A lysine in a loop of the ABM domain-containing protein from a Candidatus Bathyarchaeota archaeon was the landmark of this site: the starting antibody Fv met it with two aspartates and a leucine. All structures and binding effects here were computed, not measured, and could be mistaken.

Target: MQVMTVVEGEISKARTKDFLSRYASVGAQSKPPGWKRSMLLHDPDEEGLYRISTLWDSREALEQMRKNTKVPFAVQIFRTHAAQPNVRIFEVPLAFEA

Starting Fv: VH: QVQLVQSGAEVKETGESLNISCKVSGNSFTNYLISWVRQMPGNGLEWMGRIAPDDSFTNYRPSFQGHVTISADKSTSTAYLQWRSLKASDTAMYYCARIIIGDGEDEDLIGVLDIWGQGTMVTVSS VL: EIVMTQSPLTLPVTPGAPASISCRSSQSLLGFPSPNDLDWYLQKPGQSPQLLIYLLDDRFSGVPDRFSGSGSGTDFTLKISRVEAEDVGVYYCMQSVRGYDFGQGTRLEIK

Computed backbone of the complex, before any changes:
Amino acid sequence: MQVMTVVEGEISKARTKDFLSRYASVGAQSKPPGWKRSMLLHDPDEEGLYRISTLWDSREALEQMRKNTKVPFAVQIFRTHAAQPNVRIFEVPLAFEA
Amino acid sequence: QVQLVQSGAEVKETGESLNISCKVSGNSFTNYLISWVRQMPGNGLEWMGRIAPDDSFTNYRPSFQGHVTISADKSTSTAYLQWRSLKASDTAMYYCARIIIGDGEDEDLIGVLDIWGQGTMVTVSS
Amino acid sequence: EIVMTQSPLTLPVTPGAPASISCRSSQSLLGFPSPNDLDWYLQKPGQSPQLLIYLLDDRFSGVPDRFSGSGSGTDFTLKISRVEAEDVGVYYCMQSVRGYDFGQGTRLEIK
């Protein structure tokens, strides 16, 4: 069963450009086993509200990453930009790709 | 070498306004926030809120939202904790403390309260 | 808000003896994005708090190796292998996974 993590936080206007740049640089790095993809989402109705969604092959893969890393990358990017993010974890029973 | 230096003790009456300060002295190459922490007499520590001095981005503990104002003056490297109308229950020791958020010597320290001010005792009599 | 509960509230210790301080969270920190954000602070008599341990078990610069931290989920422990006179004060755990919540403190005393 695939899972999706959604890490959400508020980024001040002054920090937005560097936040986006830091997320982009993570995309160029090697990924933990079971990581499939990530998206950075901006809520157009709430200035400063950002979400990082990450698709994982399984709950086990997510938990292994959490064992190997004291602070997960998505959380760290928010924290280095003065946010204290929240996380939700979703199971993904069905998905379609174009 | 970085120090947080707070303003002196205050003796006030209920209903008065108050502004206490926390000045960051020394050179710092680390991005940081300033937090305020309350310690009521005989009690433990209670985090009140934090501010980014560079852009005044603030977050409050919900129980303090609307009861105090946290602000900063980037030009003087000073953070402030302000009351419009003091209550007797505001009698406490108030600390400022630095939160590391930038690229420093150890990214594992992001989010800790690594340097504390000396405290400002506020006494409010009715 | 996560309630952090420490025990004991007062801990008298013979010099040279070990000490152990418990900290329990009202909900598991494992449900949060950074579940290891559990820190320990010491407030010596008449002083401001100072950081001892961060990320569960990492000692801050200058902290002696007789201090160690451990735990996971809801149960966290600070240990002092050999208590010295300079260790007297109030110890606080703090979670920083959601907001910042301190425990109520444990007063370490030399008996």

Numbering is sequential along each chain, not by an antibody scheme. Binder residues carry VH or VL, and the rest belong to the target. The parent means the best design so far.

## Trial 1

Introducing VL N36F + Y100T raised predicted binding. VL Asn36 had only grazed Lys70, whereas phenylalanine packed against it, plausibly using the lysine's hydrocarbon stem. VL Thr100 turned a marginal contact with Gln84 into a hydrogen bond. Either could have helped, and both were carried forward.

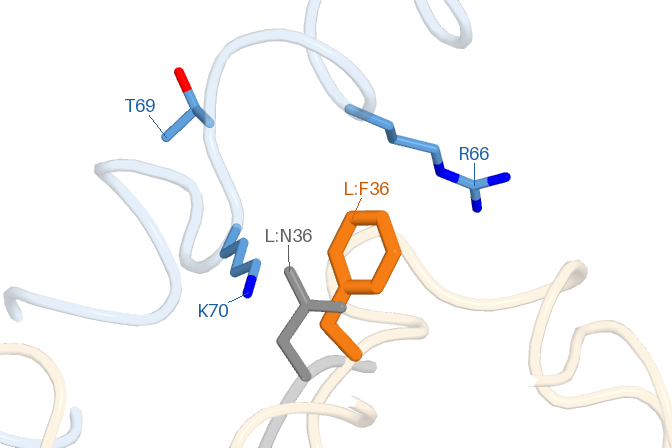
VL N36F, with the old side chain gray, the new one orange, and target Arg66, Thr69 and Lys70 blue. These views use one predicted model apiece and draw its polar contacts as dashes; some don't hold up in repeat predictions, and the text doesn't count them.

## Trial 2

VH D108L + VL V97A + VL G99L was evaluated, and the prediction was favorable. VL Ala97 gained a backbone hydrogen bond to Gln84 while VL position 99 lost one, perhaps because removing valine's branches let the loop settle differently. Neither residue at VH position 108 made steady contact. All three joined the parent.

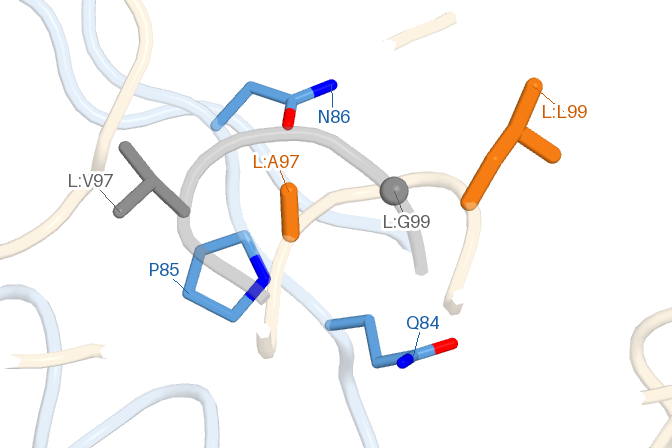
VL V97A + G99L beside target Gln84, Pro85 and Asn86.

## Trial 3

After VH F57Y + I110S, the modelled interface was about as stable as before, so the parent stayed. Packing on Glu10, Ser12 and Arg79 faded, but VH Asp54 gained a salt bridge to Arg15 and VL Phe36 reached Lys67, possibly compensating.

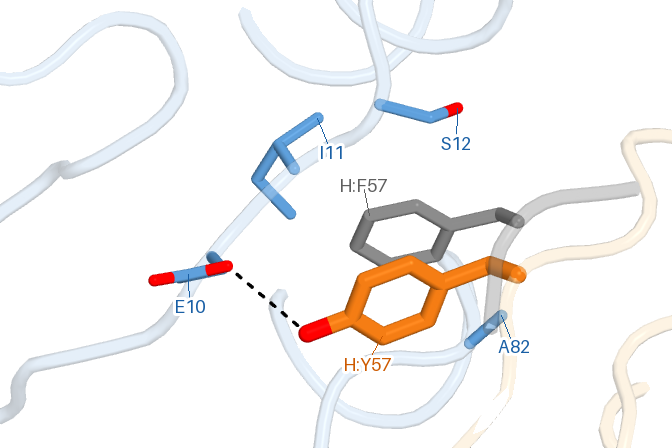
VH F57Y near target Glu10, Ser12 and Ala82.

## Trial 4

The model suggested that VH G102F + VL D37E left affinity far lower, and the pair was dropped. VL Glu37 kept the salt bridge to Arg79, while VH Phe102 found no steady partner. The added bulk may have displaced neighboring loops, since VH Arg50 lost its hydrogen bond to the Ala82 backbone and VH Phe57 left Glu10.

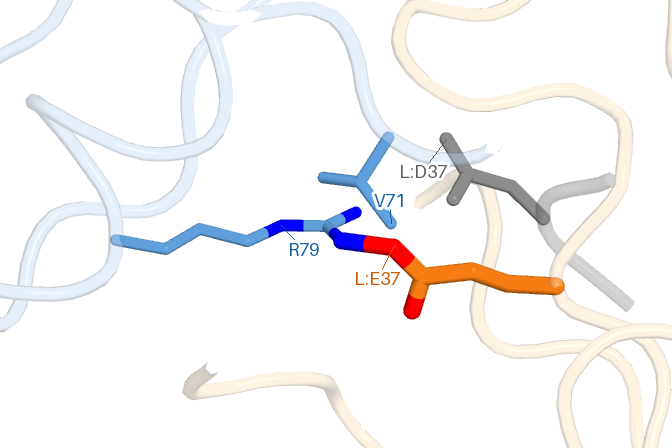
VL D37E with target Val71 and Arg79.

## Trial 5

In the VL S34N + P35G + D57I variant, predicted binding was far weaker than in the parent, and no reliable pose emerged. In the parent, which stayed, VL Ser34 hydrogen-bonded to the Lys70 backbone, VL Pro35 rested on Arg66, and VL Asp57 paired with Lys70's charge. Removing that acid while loosening the loop was a plausible cause.

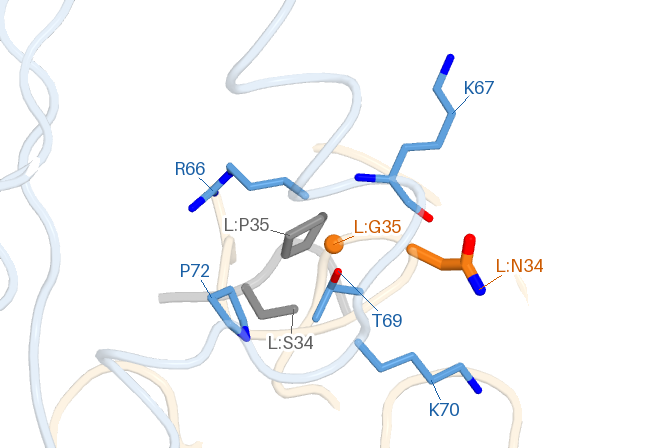
VL S34N + P35G laid onto the parent's pose, near target Arg66 and Lys70.

## Trial 6

With VH L33I + VL F36D, the computed complex weakened greatly, and neither substitution was kept. VH Ile33 still packed against Ala82, but VL Asp36 scarcely reached Lys70. An opposite charge apparently could not replace the ring's packing, though the VH change may also have contributed.

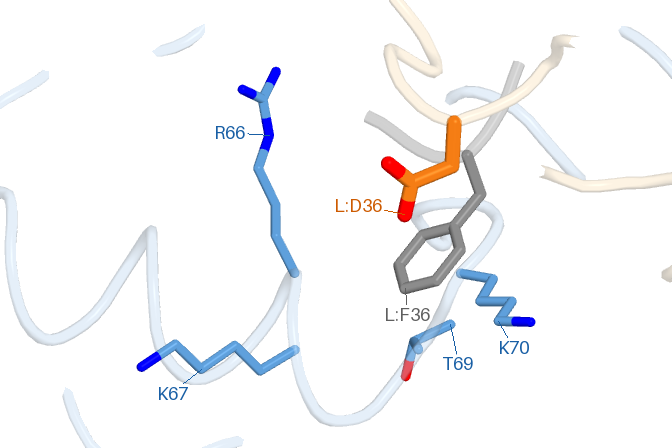
VL F36D beside target Arg66, Lys67 and Lys70.

## Trial 7

Introducing VH D55T + VL T100H sharply lowered predicted binding and left the pose uncertain, so both were discarded. VH Asp55 had hydrogen-bonded to Ser12, touched Ala14 and formed a salt bridge with Arg15, while VL Thr100 by then only brushed Gln84. The missing carboxylate was the likelier culprit.

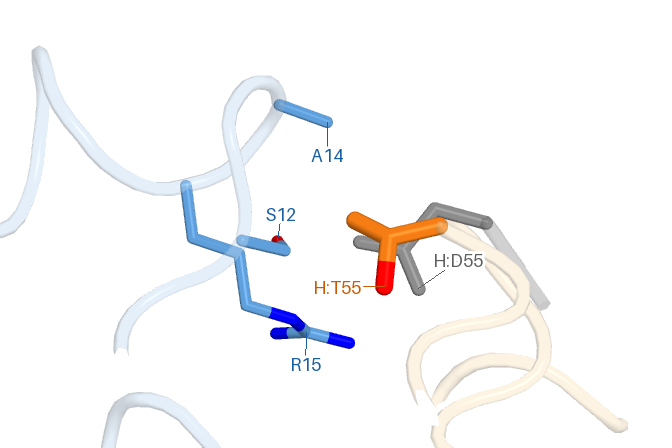
VH D55T laid onto the parent's pose, with target Ser12, Ala14 and Arg15.

## Trial 8

For VH I101E + VL F36Q, the prediction was strongly unfavorable, and the parent stood. The original side chains had packed against Ala82 and Lys70, respectively. Burying polar replacements there would probably be costly, but there was no dependable pose to check.

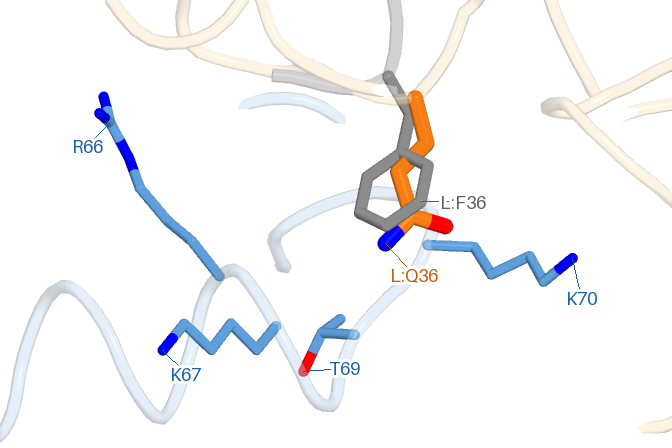
VL F36Q near target Arg66, Lys67 and Lys70.

## Trial 9

The interface after VH I110L + VL P35K was predicted to be much less stable, and the pair was dropped. Both positions kept their packing, on Arg79 and Arg66 respectively, but VL Pro33 lost its backbone hydrogen bond to Arg66. A positive lysine beside that arginine may have unsettled the loop.

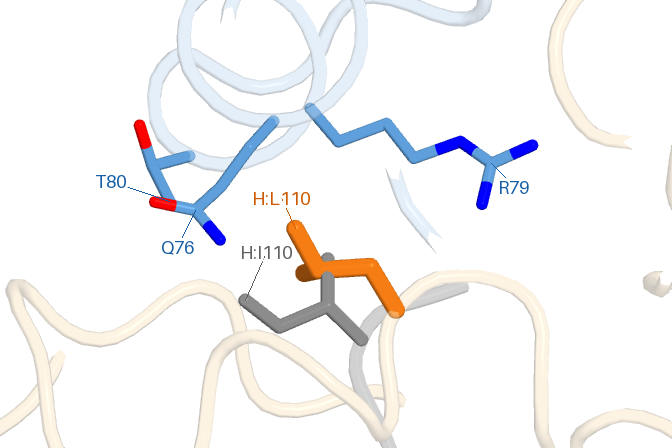
VH I110L with target Gln76, Arg79 and Thr80.

## Trial 10

The model suggested that VH G102H + VL P35E left affinity about where it was. VH His102 skimmed Thr80 as glycine had. VL Glu35 kept the packing on Arg66 and added a salt bridge, which perhaps only offset losing proline's rigidity. The parent was retained.

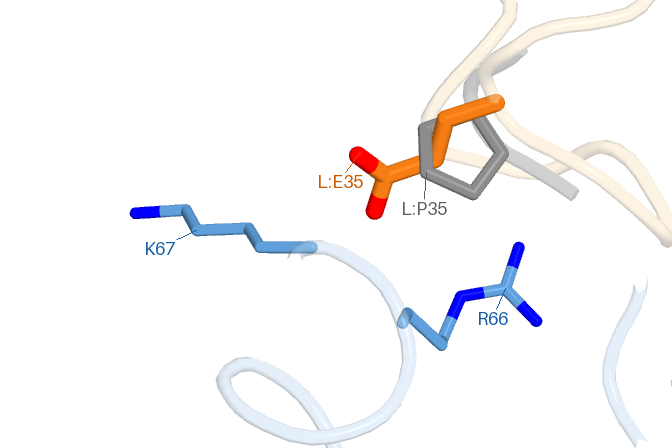
VL P35E beside target Arg66 and Lys67.

## Trial 11

In the VH F57N + VL P33D + VL R98N variant, computed binding was far weaker, and nothing was kept. VH Asn57 gave up the ring's packing on Glu10 and Ser12, VL Asp33 lost proline's contacts with Arg66, Val75 and Asn86, and VL Asn98 loosened its hold on Asn86. Short polar side chains probably covered these surfaces poorly.

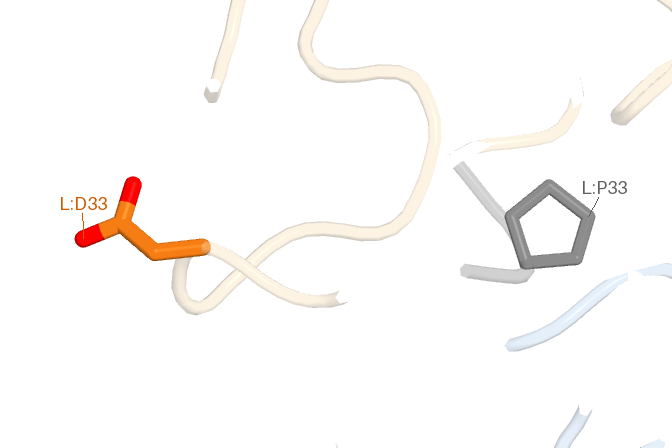
VL P33D, with the old binder laid onto the new pose and no target residue close enough to draw.

## Trial 12

With VH F57Y + VL F36T, the modelled complex weakened, so the parent stayed. VL Thr36 lost the Lys70 packing, and the pose shifted, bringing VL Phe32 against Arg59, Leu62 and Glu63. VH Tyr57 kept Ser12 but left Glu10. Since that tyrosine had appeared in a neutral variant in trial 3, suspicion fell mainly on the threonine.

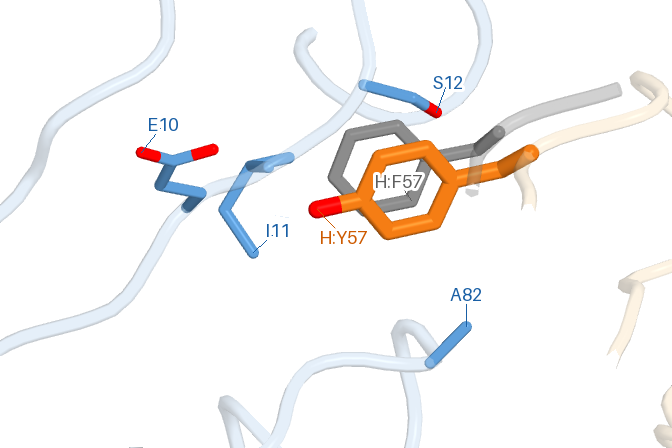
VH F57Y beside target Glu10, Ile11, Ser12 and Ala82.

## Trial 13

Introducing VL D37W + D58N greatly lowered predicted binding, with no trustworthy pose, and both were discarded. VL Asp37 had paired with Arg79 and VL Asp58 with Lys70. Neither replacement could form a salt bridge, and tryptophan may also have been too large.

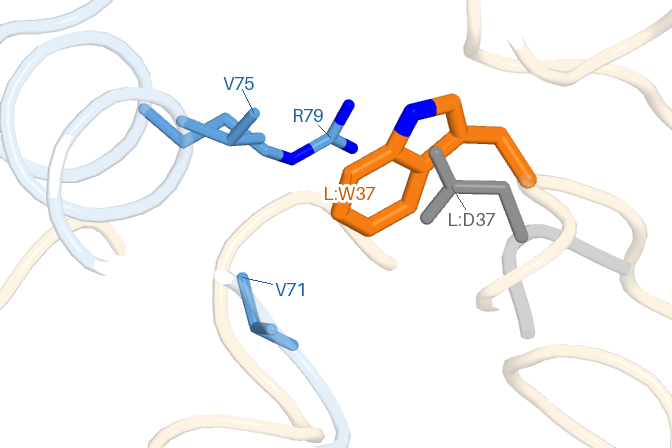
VL D37W near target Val71, Val75 and Arg79.

## Trial 14

VH N31Y + VH G102N + VL F36S drew a strongly unfavorable prediction and was dropped. Both VH positions made little contact before or after. VL Ser36 still met Lys70, though presumably with less surface than a ring, and the backbone hydrogen bond between VL Pro33 and Arg66 disappeared.

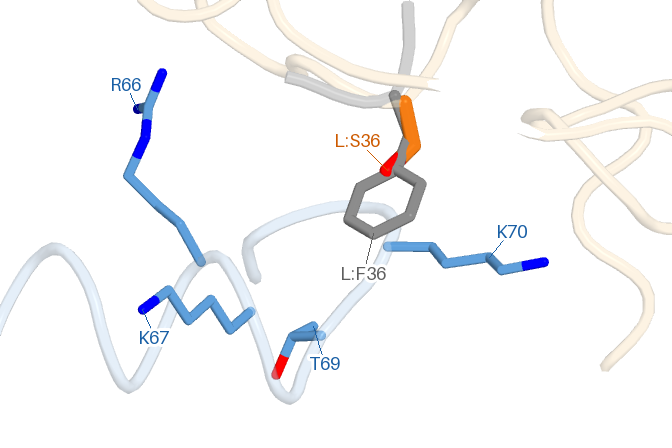
VL F36S with target Arg66, Lys67 and Lys70.

## Trial 15

After VH N31Y + VL A97L, the computed interface was much less stable, and the parent stood. VH Tyr31 had no steady contact, and VL Leu97 lost the backbone hydrogen bond to Gln84. Valine had lacked that bond too, suggesting that a small side chain let the backbone approach.

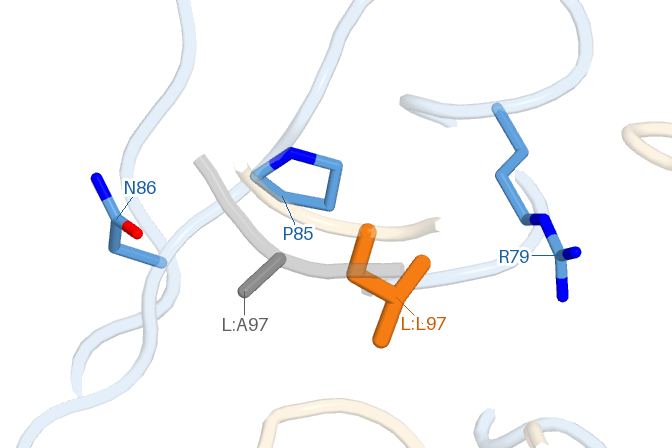
VL A97L beside target Arg79, Pro85 and Asn86.

## Trial 16

The model suggested that VL R98A + T100Y left affinity far higher, and this became the parent. VL Ala98 gave up arginine's packing on Asn86, and the restored VL Tyr100 only grazed Gln84, so their own contacts did not explain the gain. Elsewhere, VL Leu99 settled against Gln84, VL Pro33 against Pro85 and VH Glu107 against Gln76. Removing a bulky cation near a basic site may have helped, but neither substitution was tested alone.

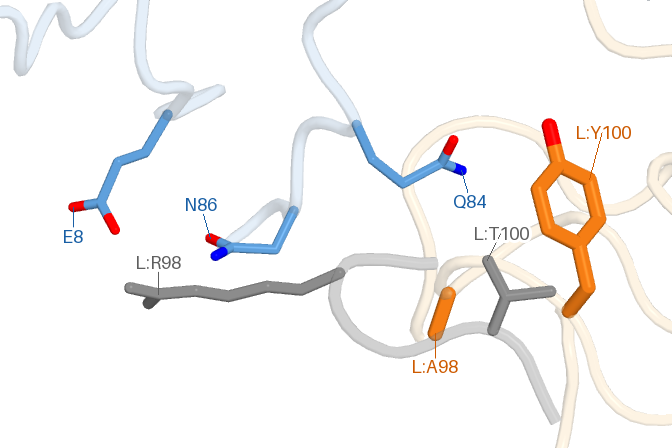
VL R98A + T100Y with target Glu8, Gln84 and Asn86.

## Trial 17

In the VH N59L + VL P33N + VL F36I variant, predicted binding was far weaker than in the parent, which stayed. VL Asn33 traded proline's contacts with Arg66, Val75 and Pro85 through Val87 for Thr5 and Pro72. VL Ile36 lost Lys67 and Lys70, hinting that hydrophobicity alone was insufficient there. VH position 59 remained peripheral.

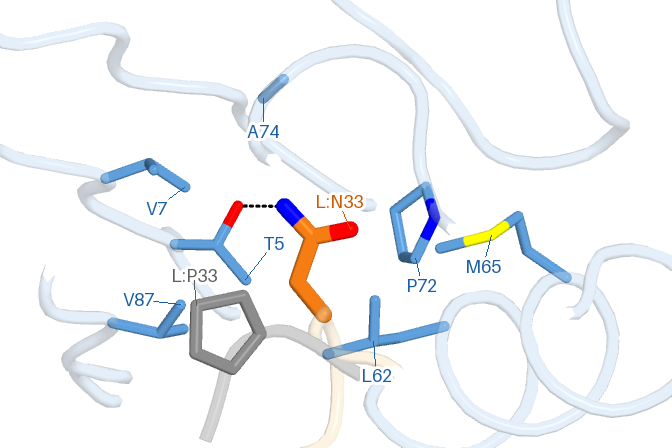
VL P33N near target Thr5, Pro72 and Val87, with the old binder laid onto the new pose.

## Trial 18

With VL P35H + Y100W, the modelled complex weakened greatly, and neither was kept. VL His35 gained packing on Arg66 and a hydrogen bond to its backbone, and VL Trp100 packed against Gln84. However, VL Pro33 left Pro85 and VL Leu99 left Gln84, so the larger rings may have displaced more useful contacts.

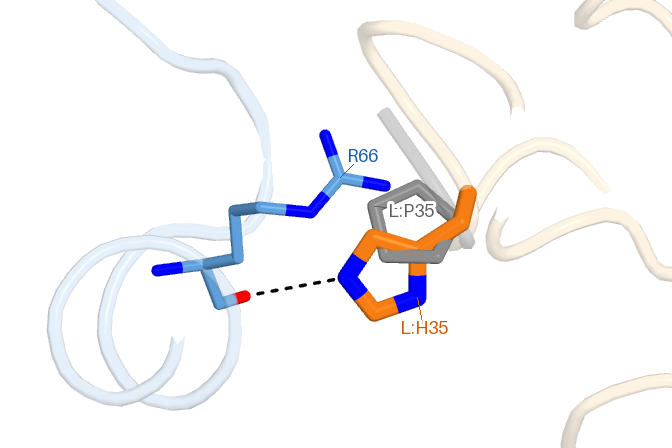
VL P35H beside target Arg66.

## What the predictions favored

The best design came from trial 16 and was predicted to bind far better than the start. It carried VH D108L and VL N36F + V97A + R98A + G99L, with VL position 100 back at tyrosine.

Final Fv: VH: QVQLVQSGAEVKETGESLNISCKVSGNSFTNYLISWVRQMPGNGLEWMGRIAPDDSFTNYRPSFQGHVTISADKSTSTAYLQWRSLKASDTAMYYCARIIIGDGEDELLIGVLDIWGQGTMVTVSS VL: EIVMTQSPLTLPVTPGAPASISCRSSQSLLGFPSPFDLDWYLQKPGQSPQLLIYLLDDRFSGVPDRFSGSGSGTDFTLKISRVEAEDVGVYYCMQSAALYDFGQGTRLEIK

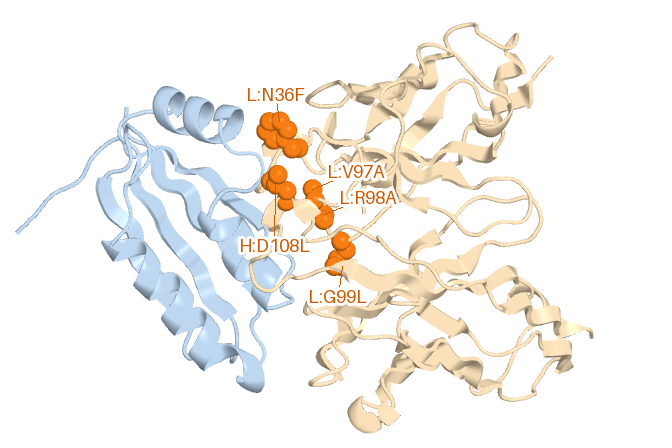
The final complex, with the target pale blue, the binder pale orange, and side chains that differ from the start as orange spheres.

Because substitutions always came in groups, the preferences at single positions were inferences. The predictions favored acids facing the target's basic residues: VL Asp57 and VL Asp58 at Lys70, VL Asp37 at Arg79, and VH Asp55 at Arg15. They also favored nonpolar packing, with VL Phe36 across Lys67 and Lys70, VH Ile110 on Arg79 and Thr80, and VH Leu33, VH Phe57 and VH Ile101 around Ala82.

Loop shape seemed to matter as well. The favored arrangement had VL Pro33 against Val75 and Pro85 through Val87, its loop's backbone bonded to Arg66, and small residues at VL positions 97 and 98 near Gln84. The predictions argued against removing the paired acids, replacing VL Phe36 or VL Pro33, placing a cation beside Arg66, or adding bulk that gained a local contact at its neighbors' expense.